# Antibody Fv variants against a bacterial HicA family addiction module toxin

Target: MPKLPHLSGAAVVKALEKLGFVKVRQSGSHVIMRRGSKGCVVPMHGEVKVGTLAGLLRQADISPDEFIAVL

Starting binder, numbered sequentially along each chain: VH: QVQLVQSGAEVKKPGASVKVSCKASGYTFTSHAINWMRQAPGQGLEWMGWINPGGGYAKYADKFQGRVTFTLDTSISTAYMELSRLRSDDTAVYYCARAGRLSLSLDYWGQGTLVTVSS VL: DVVMTQSPLSLPVTLGQPASISCRSSQSLVGTQGDTDLHWYLQKPGQSPQLLIYKVSNRASGVPDRFSGSGSGTDFTLKISRVEAEDVGVYYCMQTDSVLYTFGQGTKLEIK

The two are predicted to dock like this:
């Protein structure tokens, strides 16, 4: 499995937008993202832990390779 | 009113390339992915891929990987599909269509571009 | 790839009678948010395809309510409660659950 980088929440949101996700709302420190029937919640921290990033990508049905390709 | 207008019909020889344009109007071009499909005479619809407006990331059906390239020119709200190393079974009507932002359904379609590949 | 299989491939119907078209996917289309990325299109003779139904059961703007969609998981159905002459054409299901989208083979609806 490709190694996921350390990224801010904002960088994660921007990468997801490149993959066609849209922000549907912000709830506190979290941004809710959707693409069709797929979705995830991005914590808007200065650094998203790699385990958290891996989890939200699985929820969004995005492979690490696809995510890394738009960074 | 959303509209997608495609370039005119093309006649090509085997081995050549074709580039079809799809000019969008009536919406924010960068907010919606563009999908490309084709339909050979008397056949069903075949999905070729999509291109996302953010950064121009594209996904291609495996069958076309290595032969097709999607691009965008956001300054003129236009998408392009280029298919290389044409062969006779690439003869088809090629369509562009806009994907809904949340639904991903293809809600508006271009009029189609006939590409004929013959010796 | 997700394979979409339609039946029947040819559907002759008497005007005013109901019609039903089946679409089956090779894998479940239920997304992580619980909705399902299964859409239906109609291509009338000589025209570009047009969206009929999105996400299983939602009619696109301007689509008459005699068209309905249903189903879940792998099995989906498009129904026309009363076929009219303008309903002639080829019907396609499509999945956008995968990042690699696929169409069914098409069902040609004709008036007999």
């Amino acid at each position: 499995m490709p190694k996921l980088p350390h990224l801010s929440g904002a960088a994660v949101v921007k990468a997801l937008e490149k993959l066609g996700f849209v922000k549907v709302r912000q709830s506190g420190s979290h941004v809710i993202m959707r693409r069709g029937s797929k979705g995830c919640v991005v914590p808007m921290h200065g650094e998203v832990k790699v385990g958290t990033l891996a989890g939200l990508l699985r929820q969004a049905d995005i492979s690490p390779d696809e995510f890394i390709a738009v960074l | 009113q959303v509209q997608l207008v495609q370039s005119g019909a093309e006649v090509k020889k085997p081995g050549a390339s074709v580039k079809v344009s799809c000019k969008a109007s009536g919406y924010t071009f960068t907010s919606h992915a563009i999908n490309w499909m084709r339909q050979a005479p008397g056949q069903g619809l075949e999905w070729m891929g999509w291109i996302n407006p953010g950064g121009g990331y594209a996904k291609y059906a495996d069958k076309f990987q290595g032969r097709v390239t999607f691009t965008l020119d956001t300054s003129i709200s236009t998408a392009y599909m280029e298919l290389s190393r044409l062969r006779s079974d690439d003869t088809a009507v090629y369509y562009c269509a806009r994907a809904g932002r949340l639904s991903l359904s293809l809600d508006y379609w271009g009029q189609g571009t006939l590409v004929t590949v013959s010796s | 790839d997700v394979v979409m299989t339609q039946s029947p491939l040819s559907l002759p119907v008497t005007l005013g009678q109901p019609a039903s078209i089946s679409c089956r996917s090779s894998q479940s289309l239920v997304g992580t948010q619980g909705d399902t990325d299964l859409h239906w299109y109609l291509q009338k003779p000589g025209q570009s395809p047009q969206l009929l139904i999105y996400k299983v059961s939602n009619r696109a703007s301007g689509v008459p309510d005699r068209f309905s969609g249903s189903g879940s998981g792998t099995d989906f159905t498009l129904k026309i409660s009363r076929v009219e002459a303008e309903d002639v054409g080829v019907y396609y299901c499509m999945q956008t659950d995968s990042v690699l989208y696929t169409f069914g083979q098409g069902t040609k609806l004709e008036i007999k």

Every structure and effect described here comes from computational prediction rather than measurement.

## VH p.Trp50Ile and VL p.Gly31Asn

Q: VH Trp50 (CDR-H2) grazes target Leu19 and Arg35, and VL Gly31 (CDR-L1) grazes target Ser37 and Lys38. Assess whether these replacements damage binding.

A: They do; predicted binding suffers severely, and the start remains the working design. No reliable pose emerges, so contacts cannot explain the loss.

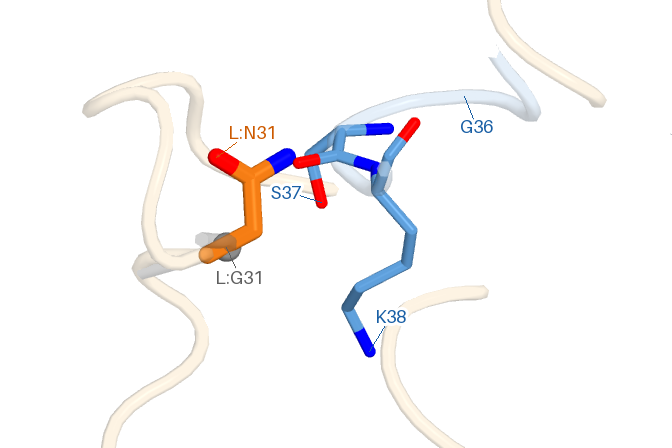
VL p.Gly31Asn overlaid on the earlier pose, with the old residue gray, the new orange, and target Gly36, Ser37 and Lys38 blue. Only one of the repeated predictions is pictured each time, with dashes for its possible hydrogen bonds; the description keeps to bonds found in a majority of the models.

## VL p.Thr32Arg

Q: VL Thr32 (CDR-L1) hydrogen-bonds to the target backbone at Ser37 and Gln59. Does arginine improve binding, or is it a liability?

A: Neither; it is predicted to be neutral and is not kept. Arginine loses both bonds but still rests against Gln59, and rearranged CDR-H2 contacts may compensate.

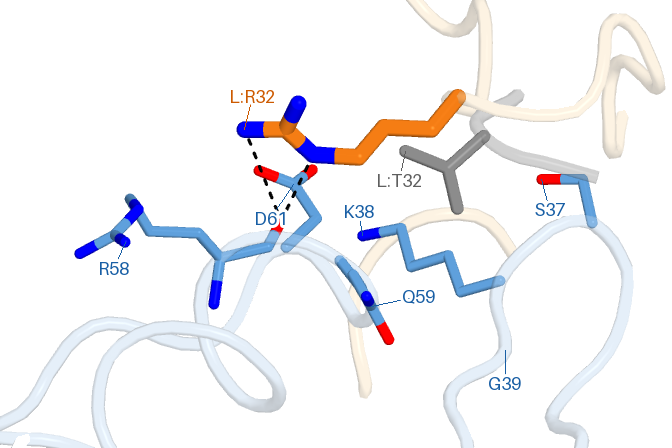
VL p.Thr32Arg near target Ser37 and Gln59.

## VH p.Leu104Ile

Q: VH Leu104 (CDR-H3) lies against target Arg35 and Gly36. How does isoleucine alter recognition?

A: Predicted recognition is essentially unchanged, and leucine stays. Isoleucine covers the same residues, probably because it is similarly sized and hydrophobic.

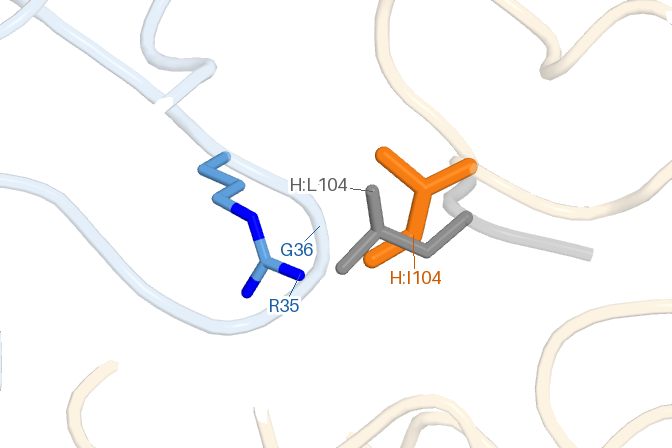
VH p.Leu104Ile beside target Arg35 and Gly36.

## VH p.Gly54Asn and VL p.Asp97Phe

Q: VH Gly54 (CDR-H2) skims target Lys18, while VL Asp97 (CDR-L3) makes a salt bridge and a backbone hydrogen bond to target Lys38. Evaluate this mutant against the working design.

A: It probably outperforms it, and both replacements carry forward. VL Phe97 keeps the backbone bond and leans on Lys38, whose long hydrocarbon stem may suit a ring. VH Asn54 only brushes target Glu17 and Lys18, though neither replacement is tested alone.

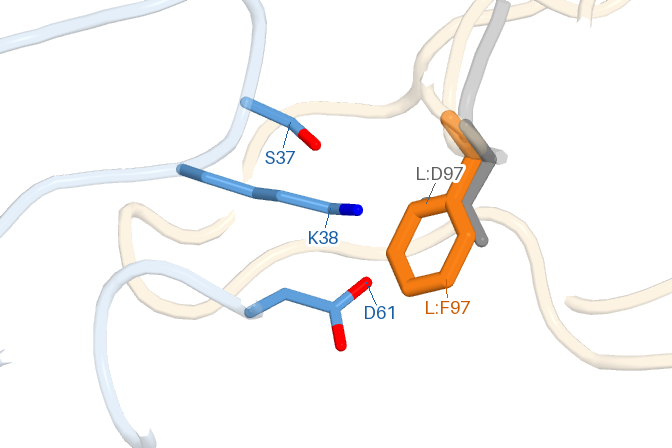
VL p.Asp97Phe near target Ser37, Lys38 and Asp61.

## VH p.Leu104Asp and VL p.Asp35Trp

Q: VH Leu104 covers target Arg35 and Gly36, and VL Asp35 (CDR-L1) forms a salt bridge with target Arg34. Would you expect these replacements to destabilise the complex?

A: Yes, the modelled complex is likely destabilised, and both are dropped. VH Asp104 gains a salt bridge to Arg35, but VL Trp35 loses the one to Arg34. The pose shifts and two CDR-L1 bonds to target Ser37 disappear, perhaps outweighing the gain.

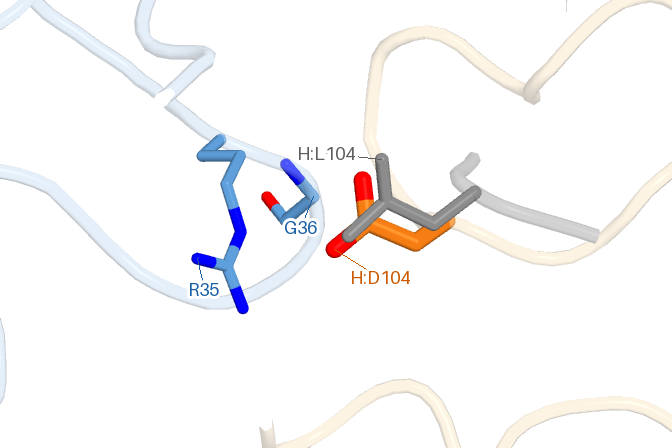
VH p.Leu104Asp beside target Arg35 and Gly36.

## VL p.Thr32Arg and VL p.Gln33Phe

Q: Both CDR-L1 residues make backbone hydrogen bonds with target Ser37, and VL Gln33 also contacts target Arg34, Lys38 and Gly39. Does this pair improve binding, or is it a liability?

A: It improves predicted binding and joins the working design. Both Ser37 bonds vanish, but VL Arg32 bonds to the backbone of target Gln59, and VL Phe33 lies across Arg34, Lys38 and Gly39. Since arginine alone is neutral, the ring's fit against these strand residues probably matters.

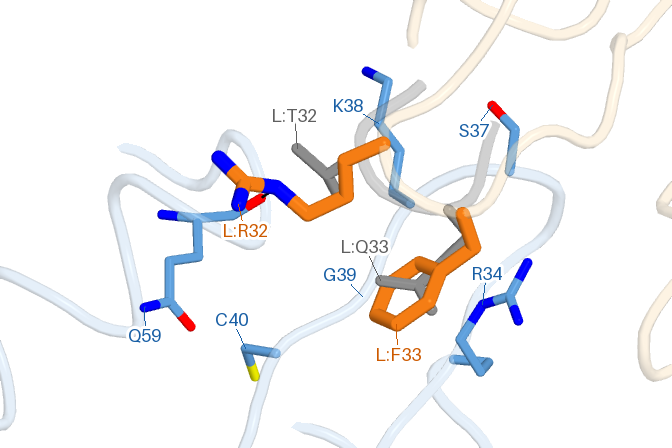
VL p.Gln33Phe and p.Thr32Arg near target Arg34, Lys38, Gly39 and Gln59.

## VH p.Asn54Lys and VH p.Leu104Pro

Q: VH Asn54 brushes target Glu17 and Lys18, while VH Leu104 rests on target Arg35 and Gly36. How do these replacements alter recognition?

A: Predicted recognition worsens sharply, and neither is kept. VH Lys54 remains peripheral, and VH Pro104 scarcely reaches Gly36. VH Trp50 and VL Tyr101 also lose Arg35, suggesting that the packing around this arginine unravels.

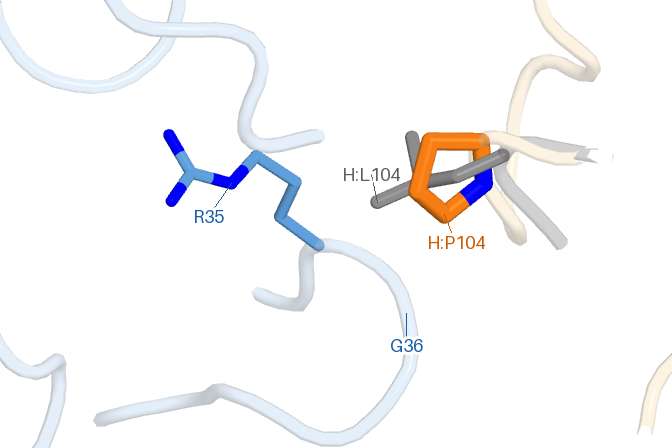
VH p.Leu104Pro beside target Arg35 and Gly36.

## VH p.Ala33Asn and VL p.Arg32Thr

Q: VH Ala33 (CDR-H1) has no consistent target contact, while VL Arg32 engages target Gln59. Evaluate this mutant against the working design.

A: It probably underperforms and is discarded. VL Thr32 trades Gln59 for backbone bonds to target Ser37 and Gly39, and VH Asn33 finds no partner. Contacts lost elsewhere, at target Arg35 and Lys38, may explain the decline, and either replacement could be responsible.

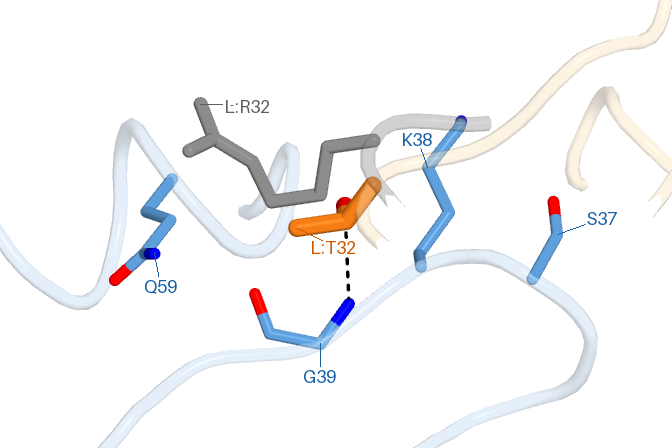
VL p.Arg32Thr near target Ser37, Gly39 and Gln59.

## VH p.Asn54Lys and VH p.Tyr57Asn

Q: VH Asn54 skims target Glu17 and Lys18. VH Tyr57 (CDR-H2) sits on target Leu19 and Val70 and hydrogen-bonds to Glu66. Would you expect these replacements to destabilise the complex?

A: Yes, strong destabilisation is predicted, so neither stays. VH Lys54 forms a salt bridge with Glu17, and VH Asn57 bonds to the Lys18 backbone. These polar gains apparently cannot replace a ring covering hydrophobic helix residues.

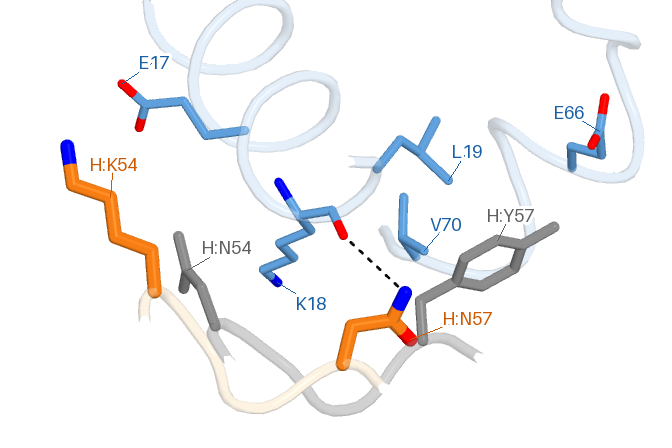
VH p.Tyr57Asn and p.Asn54Lys near target Glu17, Lys18, Leu19 and Val70.

## VL p.Phe33Gln

Q: VL Phe33 spans target Arg34, Lys38 and Gly39. Assess whether restoring glutamine damages binding.

A: It does; predicted binding suffers, and phenylalanine stays. Glutamine contacts only Arg34. This single replacement isolates the benefit of phenylalanine, which probably comes from its broad, flat face.

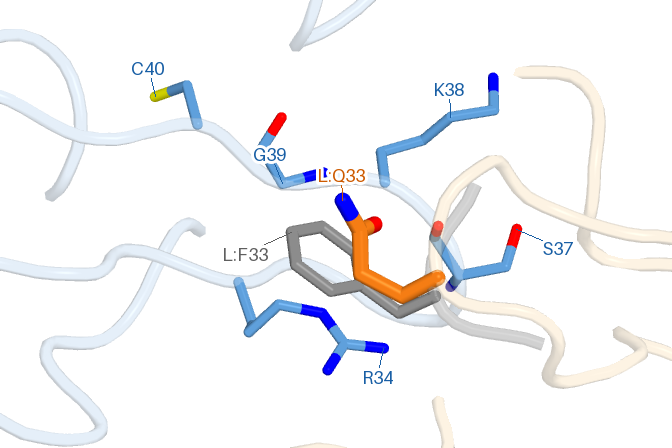
VL p.Phe33Gln near target Arg34, Lys38 and Gly39.

## VH p.Arg101Phe and VH p.Leu104Tyr

Q: In CDR-H3, VH Arg101 touches target Val22, and VH Leu104 covers target Arg35 and Gly36. Does this aromatic pair improve binding, or is it a liability?

A: It is a major predicted liability and is dropped. Both rings keep those contacts, and VH Tyr104 bonds to the backbone of target Gly20. However, hydrogen bonds from VH Leu102 to Gly36 and VL Tyr101 to Arg35 disappear, possibly through crowding.

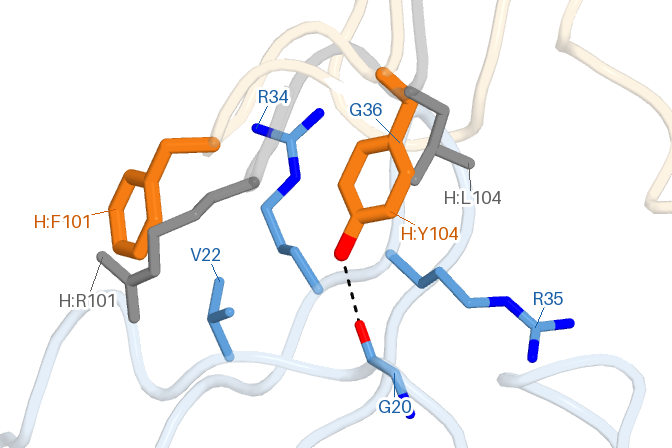
VH p.Leu104Tyr and p.Arg101Phe near target Gly20, Val22, Arg35 and Gly36.

## VL p.Val99Arg

Q: VL Val99 (CDR-L3) makes no lasting contact with the target. How does arginine alter recognition?

A: Predicted recognition improves, and this mutant becomes the working design. VL Arg99 forms salt bridges with target Asp61 and Glu66 and bonds to the Asp61 backbone. Its length and positive charge likely let it engage an acidic patch beyond valine's reach.

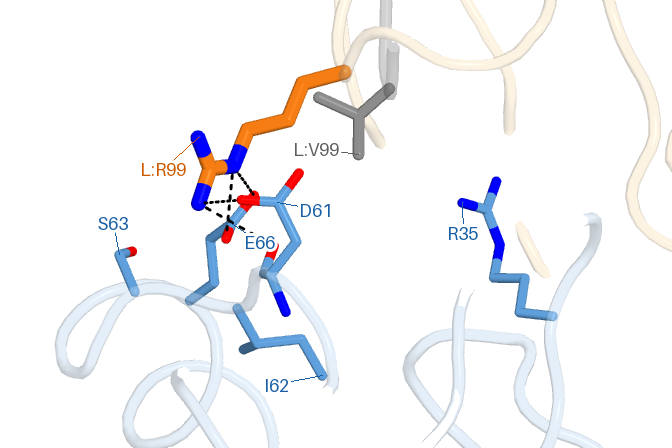
VL p.Val99Arg near target Asp61 and Glu66.

## VH p.Leu102Pro and VL p.Arg32Asn

Q: VH Leu102 (CDR-H3) contacts target Val22 and Val24 and shares a backbone bond with Gly36. VL Arg32 rests on target Gln59. Evaluate this mutant against the working design.

A: It probably matches the working design, which is retained. VH Pro102 keeps Val22 and the Gly36 bond while exchanging Val24 for target Arg34. VL Asn32 bonds to the target backbone at Ser37, Gly39 and Gln59. Gains and losses plausibly balance.

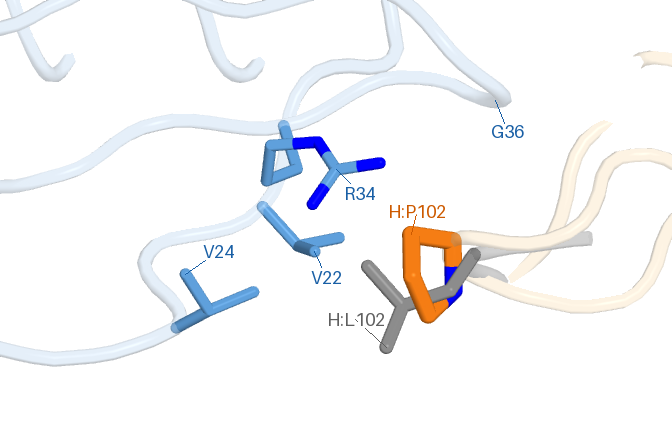
VH p.Leu102Pro near target Val22, Val24, Arg34 and Gly36.

## VL p.Asp35Ser and VL p.Lys55Ser

Q: VL Asp35 pairs with target Arg34, while VL Lys55 (CDR-L2) puts a positive charge near that same arginine. Would you expect two serines to destabilise the complex?

A: No, predicted stability stays about the same, and the working design stands. VL Ser35 hydrogen-bonds to Arg34, and VL Ser55 has no regular partner. Removing a repulsion may offset losing the salt bridge.

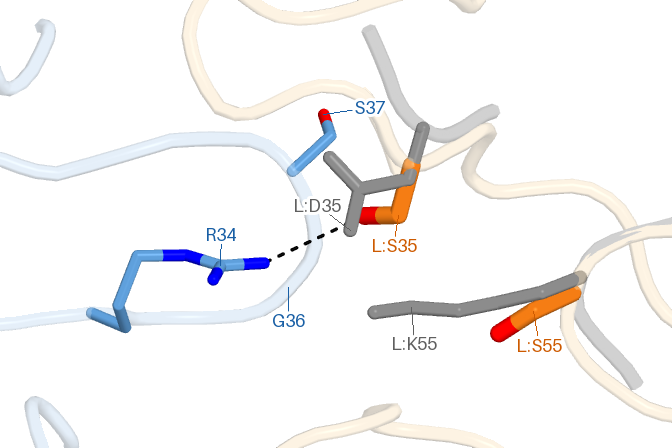
VL p.Asp35Ser and p.Lys55Ser near target Arg34, Gly36 and Ser37.

## VL p.Asp37Asn and VL p.Tyr101Gln

Q: VL Asp37 (CDR-L1) hydrogen-bonds to the backbone and side chain of target Ser37, and VL Tyr101 (CDR-L3) bonds to target Arg35. Assess whether these replacements damage binding.

A: They do; predicted binding suffers, and neither is adopted. VL Asn37 still touches Ser37 and VL Gln101 grazes Arg35, but those hydrogen bonds are gone. Polarity alone seems insufficient without suitable charge and reach.

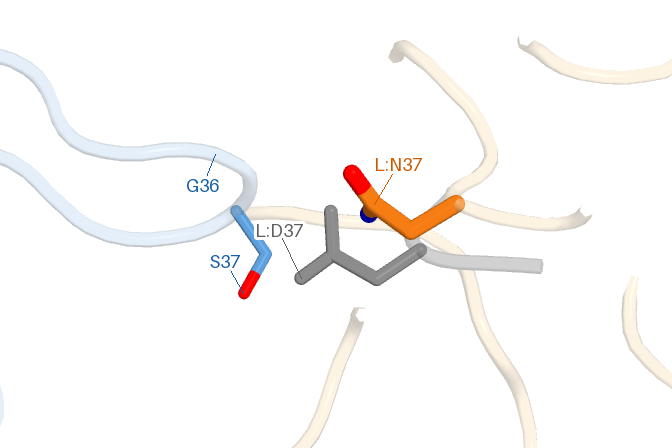
VL p.Asp37Asn beside target Gly36 and Ser37.

## VH p.Tyr57Arg and VL p.Gly31His

Q: VH Tyr57 covers target Leu19 and Val70, while VL Gly31 just reaches target Ser37. Does this pair improve binding, or is it a liability?

A: It is a severe predicted liability and is discarded. There is no dependable pose to interpret. A charge on the hydrophobic patch, or bulk in place of glycine, could be the cause.

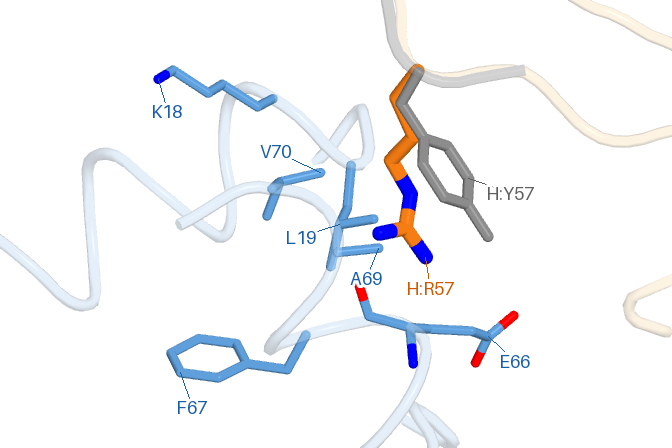
VH p.Tyr57Arg overlaid on the earlier pose, near target Leu19, Glu66 and Val70.

## VH p.Asn52Phe and VL p.Gly31Ser

Q: VH Asn52 (CDR-H2) hydrogen-bonds to the target's helical backbone at Glu17 and Lys18, and VL Gly31 skims target Ser37. How do these replacements alter recognition?

A: Predicted recognition worsens greatly, and neither is kept. VH Phe52 meets target Lys18 and Gly20, while VL Ser31 bonds to the Ser37 backbone. Losing asparagine's hydrogen bonds is a plausible cause, although the light-chain loop may also need glycine's flexibility.

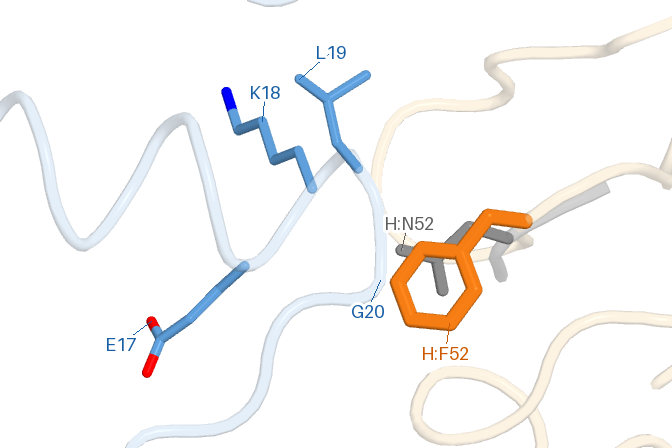
VH p.Asn52Phe near target Glu17, Lys18 and Gly20.

## The final design and what the target wants

The best design carries VH p.Gly54Asn with VL p.Thr32Arg, p.Gln33Phe, p.Asp97Phe and p.Val99Arg, and is predicted to bind far better than the start.

Final sequence: VH: QVQLVQSGAEVKKPGASVKVSCKASGYTFTSHAINWMRQAPGQGLEWMGWINPNGGYAKYADKFQGRVTFTLDTSISTAYMELSRLRSDDTAVYYCARAGRLSLSLDYWGQGTLVTVSS VL: DVVMTQSPLSLPVTLGQPASISCRSSQSLVGRFGDTDLHWYLQKPGQSPQLLIYKVSNRASGVPDRFSGSGSGTDFTLKISRVEAEDVGVYYCMQTFSRLYTFGQGTKLEIK

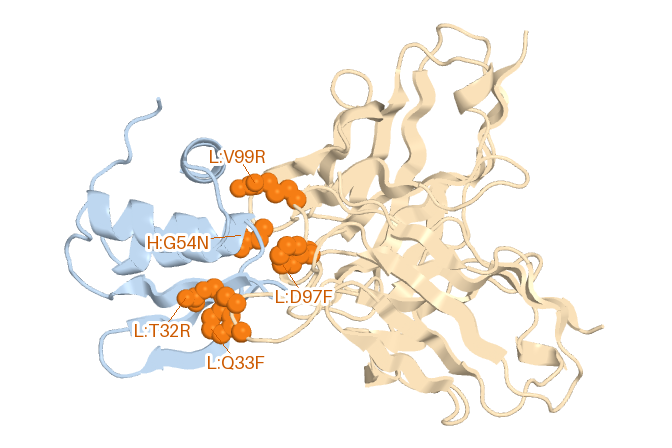
The final complex, with the target pale blue, the binder pale orange and side chains that differ from the start as orange spheres.

The predictions most clearly favor phenylalanine at VL 33, across target Arg34, Lys38 and Gly39, and arginine at VL 99, reaching target Asp61 and Glu66. A ring at VL 97 against Lys38 also looks useful, though it arrives together with VH Asn54.

They also favor keeping aromatic VH Tyr57 on target Leu19 and Val70, and a branched aliphatic residue at VH 104, with VH Trp50, around target Arg35. The hydrogen bonds to preserve run from VH Asn52 to the target's helical backbone, VL Asp37 to target Ser37, and VL Tyr101 to Arg35. VH 102 and VL 32, 35 and 55 tolerate certain replacements.

On the evidence of paired replacements only, the predictions disfavor enlarging VL Gly31, removing the VH Tyr57 ring, or placing aspartate, proline or tyrosine at VH 104. New salt bridges are favored where they add to the existing interface without displacing its packing and hydrogen bonds.